# Reading an antibody interface on a C-deglycosylation enzyme beta subunit, one mutation at a time

Our target is the C-deglycosylation enzyme beta subunit from Bacillota, or possibly one domain of it. The binder is an antibody Fv, a heavy and a light variable domain. Every structure and every outcome here is computed; nothing has been measured.

Target sequence: MNDKYIIVENSMENTIQEDGVQVFQFRIRIPYYEGVPFSQIDFIRAFVDGREIAPEDLRVVAKTGEVFRMEELSTCLNFFWEYGEGLQIRVMRGGLPRGKHRLDVEAAIRVIYAPKGFGTRAYREFEIV

Starting binder, heavy then light: VH: QVQLQQSGPGLVKPSGTLSLTCAVSGASSYFWIIWSWVRQSPGRGLEWIGGIDNSGKTKYSPSLKSRVTMSVDQPKNQFSLHLTSVTAADTAVYYCARGDGFDAYWGQGTLVTVSS VL: DIQLTQSPSSLSVSVGDRVTITCRASQAIGLKLAWYQQKPGKAPKLLLYAADLLQSGVPSRFSGSGSGTDFTLTISSLQPEDFATYYCQHVGLQWFFGGGTKVEIK

Predicted starting complex, target first:
Amino acid sequence: MNDKYIIVENSMENTIQEDGVQVFQFRIRIPYYEGVPFSQIDFIRAFVDGREIAPEDLRVVAKTGEVFRMEELSTCLNFFWEYGEGLQIRVMRGGLPRGKHRLDVEAAIRVIYAPKGFGTRAYREFEIV
Amino acid sequence: QVQLQQSGPGLVKPSGTLSLTCAVSGASSYFWIIWSWVRQSPGRGLEWIGGIDNSGKTKYSPSLKSRVTMSVDQPKNQFSLHLTSVTAADTAVYYCARGDGFDAYWGQGTLVTVSS
Amino acid sequence: DIQLTQSPSSLSVSVGDRVTITCRASQAIGLKLAWYQQKPGKAPKLLLYAADLLQSGVPSRFSGSGSGTDFTLTISSLQPEDFATYYCQHVGLQWFFGGGTKVEIK
């Protein structure tokens, strides 16, 4: 399914971190009607060209610049994923080659009374120029 | 694609109960769903009646709360509205609606007239 | 409770005009705002959500902007099928609607 909300249009790009390392990054919007603290992110999974990125290679970047590993999110009570705002995700596997690619994501949040593992999947096709 | 089909009587006697059902067809690609009822008096704006989400969290409009009940039958993909002790002021077109995170789907509307 | 104030309540315009409708929330609501179009005898139709995201099948002449308390719907060049009433809505478990803006032929 092509989802125009979850994966932010034109957010898939290569970038250079402060340490000079090239990474791939993208932004995703919360699949919920309001925001949650990072500690309520159950999981985020990313697939590039059909291959899952290992969770240890994903980073969540706060608006203020803090960078978190997936396992660190459970204690992040003061950082928020707000409705409609793009959450920055980095893939620590170098940049993607030029050309056409596909990004699939799966994301779930923990809210009171929601089933465990309840998540949403979306995809976009894009090009690295 | 998601479609909403409304059913229920279009004429209700004063002090009776307005009862409407909304049947939903099609698959949702999102984990979060809000089922809502909205009404619109002739020539007037939209008035929200109440909503229920996937977790069972329920809110009703404060002005209607004492008279309204909503329910969801998830196995049947149906949700219902009951409004008790109706008066002529409750005459309106009633819409069901369902939100799927980035979409909202609306029923065609049911004109309900409260008259003897 | 959140109140949404739409301006203007009505517009008299011609085909091809640029139309701007505003919605002001009584408190900050972030991006939790949607825009609807409603024609007589029809259910409301979602145009934009999250303040500026265009719903599938909605023409690109419709656009939205804003965050927090002040939001705008713009129709860049009005078409004959755009004569309708437009509503803003605060989204969430509770739904709050603006009073509507009727766009009529001049």
């Amino acid at each position: 399914m092509n989802d125009k909300y979850i994966i932010v249009e034109n957010s898939m790009e290569n970038t250079i971190q402060e340490d000079g390392v090239q990474v791939f990054q993208f932004r995703i919007r919360i699949p919920y009607y309001e925001g949650v603290p990072f500690s309520q992110i159950d999981f985020i999974r990313a697939f590039v060209d059909g291959r899952e990125i290992a969770p240890e290679d994903l980073r969540v970047v706060a608006k203020t610049g803090e960078v978190f590993r997936m396992e660190e999110l459970s204690t992040c009570l003061n950082f928020f994923w707000e409705y409609g705002e793009g959450l920055q995700i980095r893939v620590m596997r170098g940049g993607l080659p030029r050309g056409k690619h596909r990004l699939d994501v799966e994301a779930a949040i923990r809210v009171i009374y929601a089933p465990k593992g309840f998540g949403t999947r979306a995809y976009r096709e894009f090009e690295i120029v | 694609q998601v479609q909403l089909q409304q059913s229920g009587p279009g004429l209700v006697k004063p002090s009776g109960t307005l009862s409407l059902t909304c049947a939903v067809s099609g698959a949702s690609s999102y984990f979060w769903i809000i089922w809502s009822w909205v009404r619109q008096s002739p020539g007037r704006g939209l008035e929200w009646i109440g909503g229920i989400d996937n977790s069972g969290k329920t809110k009703y409009s404060p002005s209607l709360k004492s008279r309204v009940t909503m329910s969801v039958d998830q196995p049947k993909n149906q949700f219902s509205l009951h409004l008790t002790s109706v008066t002529a002021a409750d005459t309106a077109v009633y819409y069901c609606a369902r939100g799927d995170g980035f979409d909202a789907y609306w029923g065609q509307g049911t004109l309900v007239t409260v008259s003897s | 409770d959140i109140q949404l104030t739409q301006s203007p309540s009505s517009l008299s315009v011609s085909v091809g005009d640029r139309v701007t409708i505003t919605c002001r929330a009584s408190q900050a609501i972030g991006l939790k705002l949607a825009w609807y179009q409603q024609k007589p005898g029809k259910a409301p139709k979602l145009l934009l959500y999250a303040a500026d995201l265009l719903q599938s099948g909605v023409p690109s002449r419709f656009s939205g902007s804003g965050s927090g308390t002040d939001f705008t719907l713009t129709i860049s060049s009005l078409q004959p099928e755009d004569f309708a009433t437009y509503y803003c809505q605060h989204v969430g478990l509770q739904w709050f609607f603006g009073g509507g803006t009727k766009v009529e032929i001049k």

Binder residues are numbered straight along each chain, not by an antibody scheme.

Let's see how the starting design sits. On the heavy chain, the first loop, CDR-H1, lays Y30, F31, W32 and I34 over target residues P31, Y32, Y33, A114, F118 and T120. In CDR-H2, D53 and K57 each hydrogen-bond to target Y33, while S55 touches target Y113. F102 in CDR-H3 rests on target Y5. The light chain covers the other side: L31, K32, A50 and V91 gather near target Y83 and G84, L53 and Y49 meet target Y5, and L93 meets target Y33. It is a surface rich in tyrosines.

Each trial mutates the parent sequence, meaning the best design so far. A mutation is carried forward only if the predictions rank it higher.

## Trial 1: light V91I

We begin in CDR-L3 with light V91I. The predicted affinity flag reads flat, so the parent sequence stays as it is.

Light V91 packs against target Y83, and I91 does the same. Both side chains are greasy and differ by a single carbon, which probably explains why the model sees so little difference.

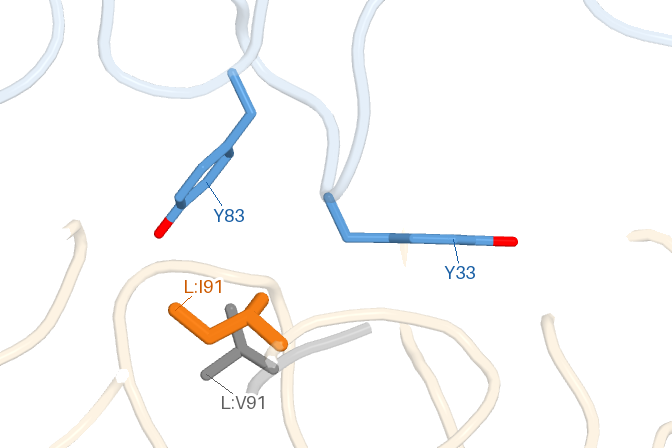
Close-up of light V91I with target residues Y33 and Y83; the old side chain is gray, the new one orange and the target blue. In every panel, a dashed line is a polar contact in that particular model; some don't hold up in repeat predictions, and the text doesn't count them.

## Trial 2: light L31V

Now CDR-L1, with light L31V. Compared with the parent sequence, it produces much looser predicted binding, and we set it aside.

In the parent, light L31 lies against target G84. For V31 the model finds no placement it can trust, so there are no new contacts to read. Valine is shorter and branches right beside the backbone; perhaps that shape fills this spot less well than leucine.

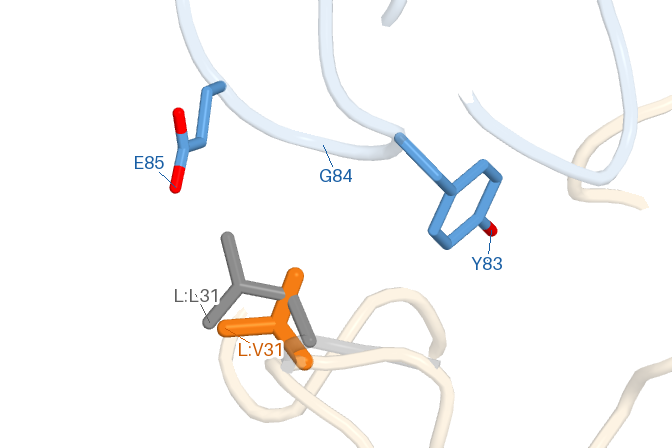
Close-up of light L31V, laid onto the earlier design's pose, with target residues Y83, G84 and E85.

## Trial 3: heavy D53E, heavy S55A, light L31I

Three mutations arrive together: heavy D53E and S55A in CDR-H2, and light L31I in CDR-L1. The predicted change in binding is a large decrease, and the parent sequence stands.

Before the change, heavy D53 hydrogen-bonds to target Y33, heavy S55 packs on target Y113, and light L31 covers target G84. Afterwards the model commits to no reliable arrangement. Glutamate keeps the charge of aspartate but is longer, so the bond to Y33 may not survive. Still, with three changes at once, we can't say which one does the damage.

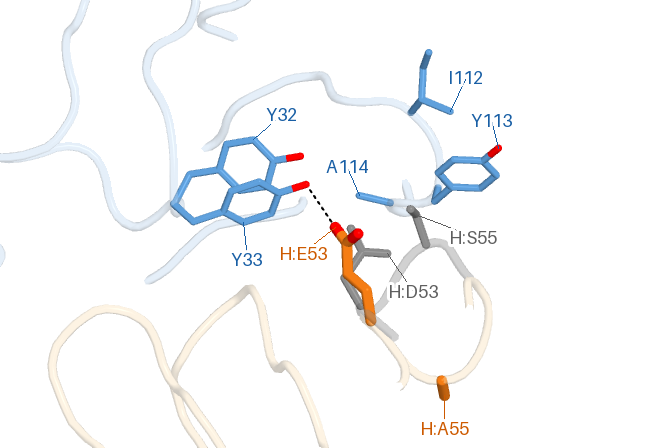
Close-up of heavy D53E and heavy S55A with target residues Y32, Y33, I112, Y113 and A114.

## Trial 4: light A50S, light G92Q

Two light-chain mutations this time, A50S in CDR-L2 and G92Q in CDR-L3. Think of the pair as a predicted downgrade to binding, and a large one. Neither is kept.

Light A50 sits on target Y83, while light G92 only grazes target Y33. Serine brings polarity to a greasy contact, and glutamine brings bulk where there was no side chain. Either could plausibly hurt, but the variant has no dependable predicted pose, and the trial doesn't separate them.

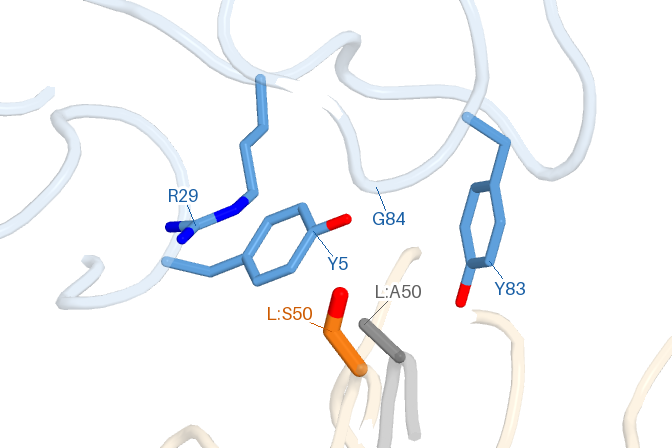
Close-up of light A50S with target residues Y5, R29, Y83 and G84.

## Trial 5: heavy Y30F, heavy D53L

Back to the heavy chain, with Y30F in CDR-H1 and D53L in CDR-H2. With both, this binder is predicted to grip the target far worse, so we return to the parent sequence.

Heavy Y30 packs on target T120, and heavy D53 holds its hydrogen bond to target Y33. Leucine cannot make that side-chain bond, which is a likely part of the problem. Y30F also removes a hydroxyl, though, and once more the model offers no settled pose to tell us how the blame divides.

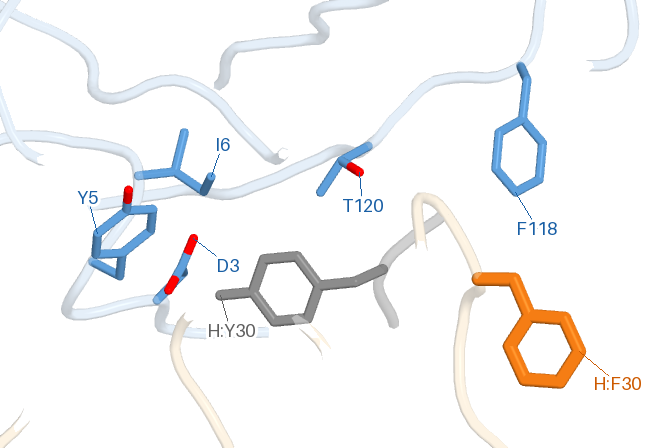
Close-up of heavy Y30F, laid onto the earlier design's pose, with target residues D3, Y5, I6, F118 and T120.

## Trial 6: heavy D53H

Here the same CDR-H2 position is mutated alone: heavy D53H. We score it, and the predicted verdict is a loss, a plain one. The aspartate stays.

This time there is a pose to read. H53 gives up both the hydrogen bond and the packing on target Y33, and leans on target Y113 instead. Nearby, heavy F31 picks up target P115 and heavy F102 picks up P31 and Y32, while light V91 lets go of Y83. Losing the aspartate's bond to Y33 probably costs more than these new contacts return.

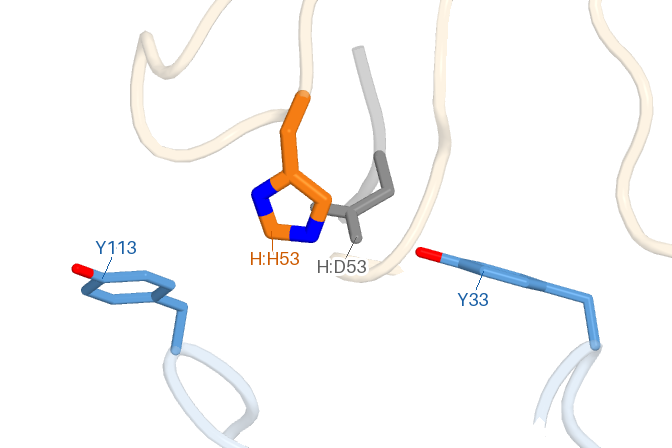
Close-up of heavy D53H with target residues Y33 and Y113.

## Trial 7: heavy D100E, heavy F102Y

We move to CDR-H3 with heavy D100E and F102Y. The predicted affinity flag reads up, and both mutations join the parent sequence.

Position 100 has no steady contact with the target, before or after. Position 102 changes a great deal. F102 touches only target Y5; Y102 packs on Y5, R29, I30, Y83 and G84, and its side chain hydrogen-bonds to the backbone of I30 and G84. The added hydroxyl is the natural suspect, though D100E is never tested apart from it. The whole pose shifts too: light L31 gains target E85, and heavy Y30 leaves T120.

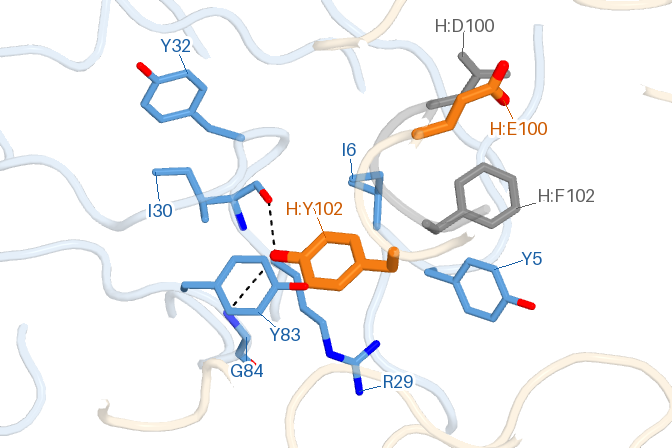
Close-up of heavy F102Y and heavy D100E with target residues Y5, I6, R29, I30, Y32, Y83 and G84.

## Trial 8: heavy W32L

In CDR-H1 we try heavy W32L. Compared with the parent sequence, it produces equivalent predicted binding, so the tryptophan remains.

In the shifted pose, heavy W32 packs on target Y32, Y33 and V111. L32 is smaller and covers P31 and Y32. Both are hydrophobic, and that may be most of what this patch asks for.

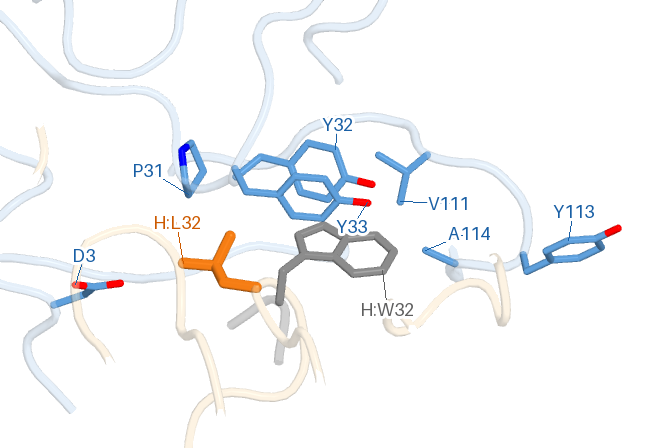
Close-up of heavy W32L with target residues D3, P31, Y32, Y33, V111, Y113 and A114.

## Trial 9: heavy Y102D, heavy D103E, light G92D

Three more together: heavy Y102D and D103E in CDR-H3, and light G92D in CDR-L3. The predicted change in binding is a large decrease, and all three are dropped.

D102 keeps only target Y5 from the tyrosine's broad set of contacts, loses both hydrogen bonds, and puts its negative charge near target D3. Light D92 likewise lands near target E34. Heavy E103 has no steady contact, where D103 had packed on Y5. Repulsion between like charges probably contributes, but the share of each mutation is unknown.

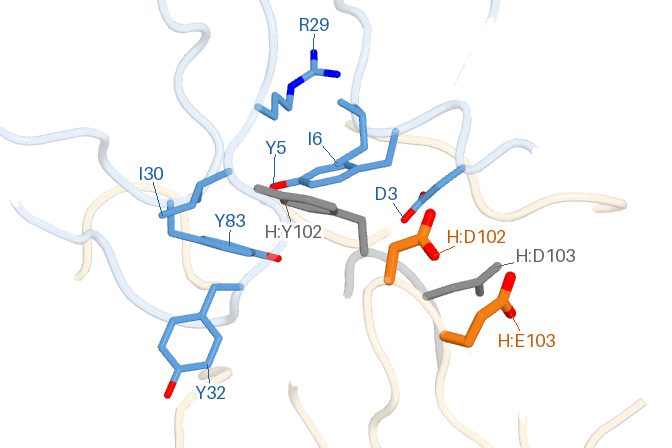
Close-up of heavy Y102D and heavy D103E with target residues D3, Y5, I6, R29, I30, Y32 and Y83.

## Trial 10: light Y49M

Next is a framework position beside CDR-L2, with light Y49M. Think of it as a predicted upgrade to binding. Methionine enters the parent sequence.

The contacts don't tell us why. Since the pose shift, light Y49 has packed on target Y83; M49 merely brushes it, and light S56 loses a hydrogen bond to target K4. On paper that looks like less interface, not more. We take the result as a prediction without a visible cause.

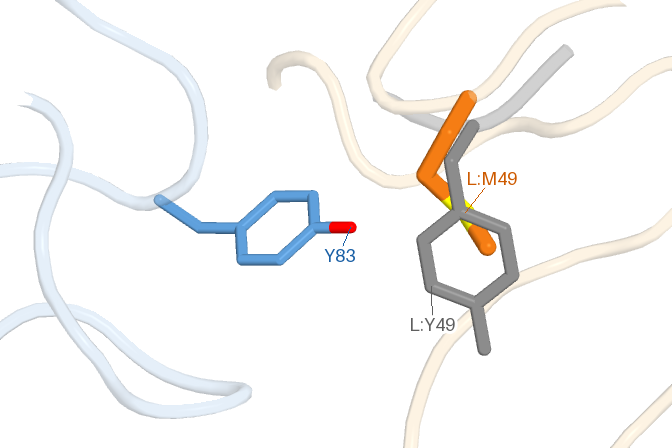
Close-up of light Y49M with target residue Y83.

## Trial 11: heavy G99L, heavy D103S, light V91I

Now heavy G99L and D103S in CDR-H3, with light V91I returning. With all three, this binder is predicted to grip the target about the same, and the parent sequence is unchanged.

Heavy position 99 has no steady target contact either way. D103 lightly touches target K4 and Y5, and S103 only Y5. Light I91 packs on Y83 just as valine does. Light Q55 loses its hydrogen bond to Y5, yet the total barely moves, perhaps because the mutated side chains do so little at the surface.

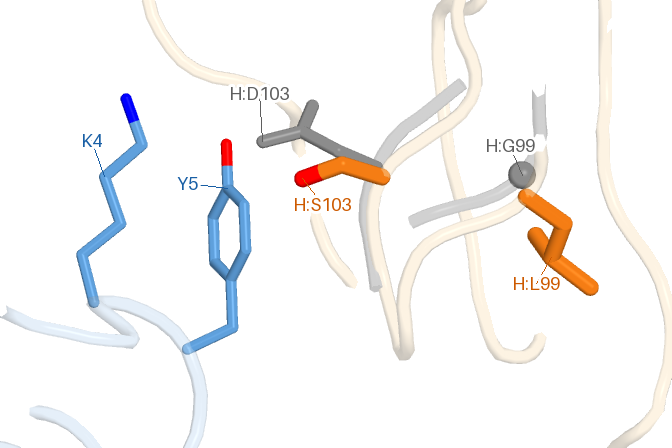
Close-up of heavy D103S and heavy G99L with target residues K4 and Y5.

## Trial 12: heavy I34V, heavy D103S

Heavy D103S comes back, now beside heavy I34V in CDR-H1. We score the pair, and the predicted verdict is neutral. Neither is adopted.

Heavy I34 packs on target Y33, and so does V34, one carbon smaller and just as greasy. That similarity is probably why little changes. As in the last trial, S103 keeps a faint touch on Y5, and light Q55 loses its bond there.

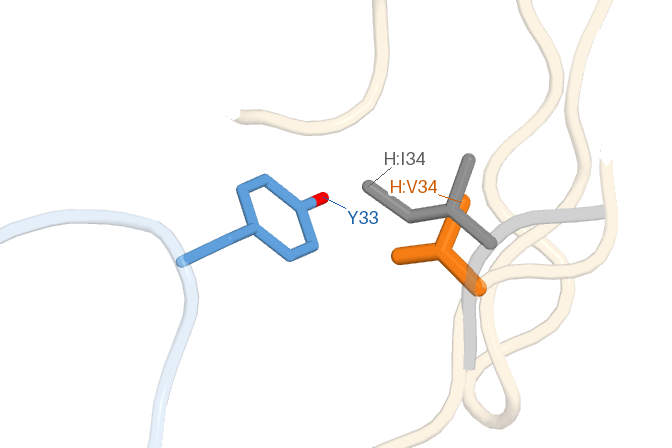
Close-up of heavy I34V with target residue Y33.

## Trial 13: heavy Y102F, light L31I

This trial pairs heavy Y102F in CDR-H3 with light L31I in CDR-L1. The predicted affinity flag reads down, and far down. The parent sequence keeps its tyrosine and leucine.

F102 still packs on target Y5, R29, Y83 and G84, but without the hydroxyl its hydrogen bonds to the backbone of I30 and G84 are gone. That loss likely matters. Light I31 trades target E85 for Y83 and keeps G84, so its own part in the fall stays open.

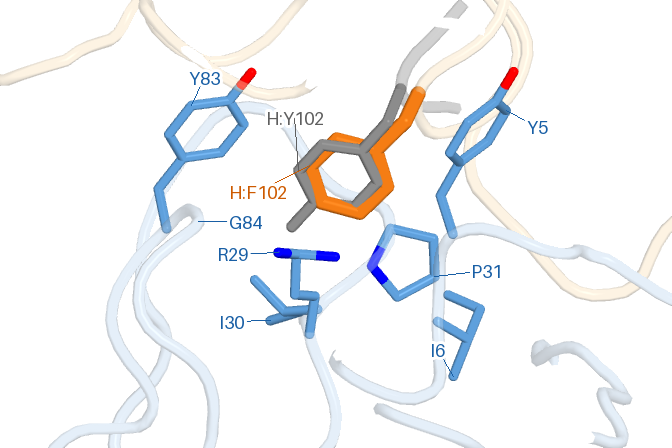
Close-up of heavy Y102F with target residues Y5, I6, R29, I30, P31, Y83 and G84.

## Trial 14: heavy I34V, heavy W35D, heavy G99L

Three heavy mutations: I34V and W35D in CDR-H1, and G99L in CDR-H3. Compared with the parent sequence, they produce tighter predicted binding, and all three are carried forward.

V34 still packs on target Y33, and L99 now brushes it. Position 35 has no steady target contact as tryptophan or aspartate. Elsewhere, the backbone of heavy G101 gains a hydrogen bond to target Y83, while light A50 lets Y83 go. The new bond may help, but the contacts don't show which mutation brings it about.

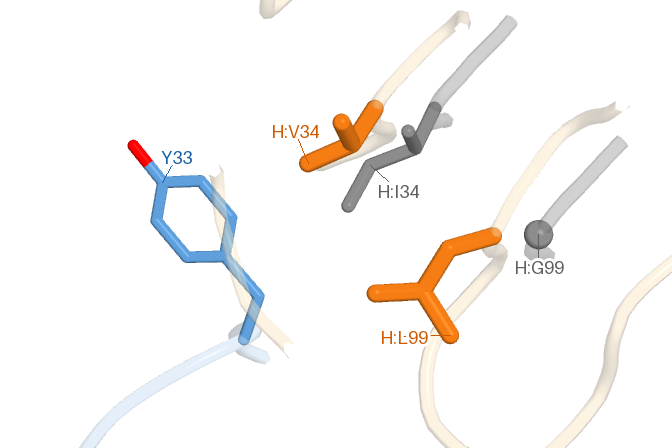
Close-up of heavy I34V and heavy G99L with target residue Y33.

## Trial 15: heavy S29K

At the edge of CDR-H1 we test heavy S29K. The predicted change in binding is none, and serine stays.

Heavy S29 grazes target M1, D3, T120 and R121; K29 grazes only M1 and D3. A positive charge near D3 sounds attractive, but the contact is slight in both versions, which may be why it counts for little.

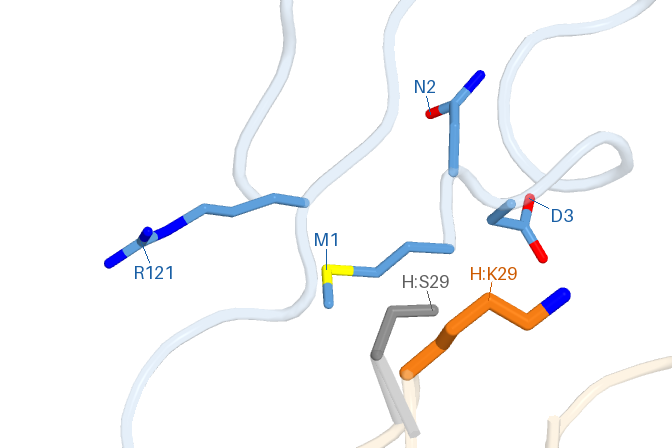
Close-up of heavy S29K with target residues M1, N2, D3 and R121.

## Trial 16: heavy Y30S, heavy Y102F

Last, heavy Y30S in CDR-H1 with heavy Y102F in CDR-H3. Think of the pair as a predicted downgrade to binding. The parent sequence holds.

S30 keeps the hydrogen bond to target D3 but loses the tyrosine's packing on D3, I6, P31 and T120. F102 again lacks the bonds to the backbone of I30 and G84, and heavy G101 loses its bond to Y83. Less packing and fewer polar contacts fit a weaker prediction, though the two mutations can't be separated.

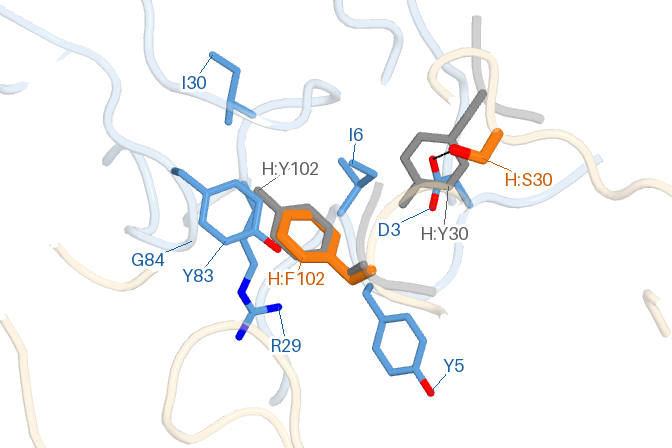
Close-up of heavy Y102F and heavy Y30S with target residues D3, Y5, I6, R29, I30, Y83 and G84.

## The design we end with

The overall best is the design from trial 14. It carries heavy I34V, W35D, G99L, D100E and F102Y, plus light Y49M, and is predicted to bind far better than the start.

Final binder, heavy then light: VH: QVQLQQSGPGLVKPSGTLSLTCAVSGASSYFWIVDSWVRQSPGRGLEWIGGIDNSGKTKYSPSLKSRVTMSVDQPKNQFSLHLTSVTAADTAVYYCARLEGYDAYWGQGTLVTVSS VL: DIQLTQSPSSLSVSVGDRVTITCRASQAIGLKLAWYQQKPGKAPKLLLMAADLLQSGVPSRFSGSGSGTDFTLTISSLQPEDFATYYCQHVGLQWFFGGGTKVEIK

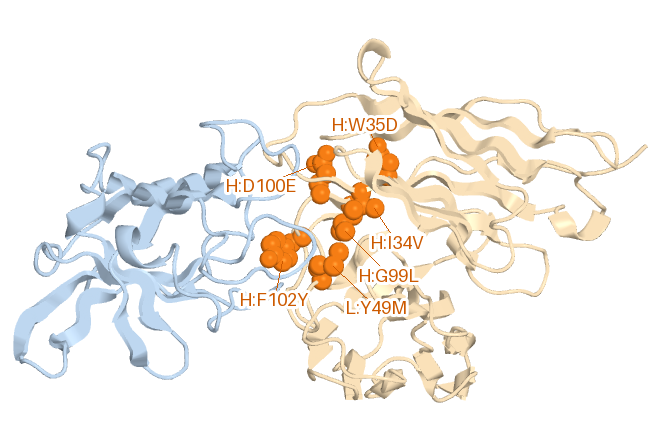
The whole final complex, target pale blue and binder pale orange, with the side chains that differ from the start as orange spheres.

## What this target wants from a binder

The predictions favor a tyrosine at heavy 102, reaching across target Y5, R29, I30, Y83 and G84 and bonding to backbone there. Phenylalanine and aspartate at 102 appear only in losing combinations, so the case is strong but not isolated.

They favor aspartate at heavy 53, bonded to target Y33. Histidine alone is worse, and glutamate and leucine fail in company. At light 31, keep leucine: valine alone is far worse, and isoleucine sits in two losing combinations. Heavy Y30 looks worth keeping for its packing and its bond to target D3, though it is never tested alone.

Other positions are forgiving. Light 91 takes valine or isoleucine, heavy 34 isoleucine or valine, and heavy 32 tryptophan or leucine: greasy side chains against a tyrosine-rich surface. Light 49 favors methionine, for reasons the contacts don't reveal.

What to avoid? Be wary of new acidic groups near target D3 and E34, and of changing light A50 and G92 together. And remember that a residue touching nothing, like heavy 35, may still belong to a winning set.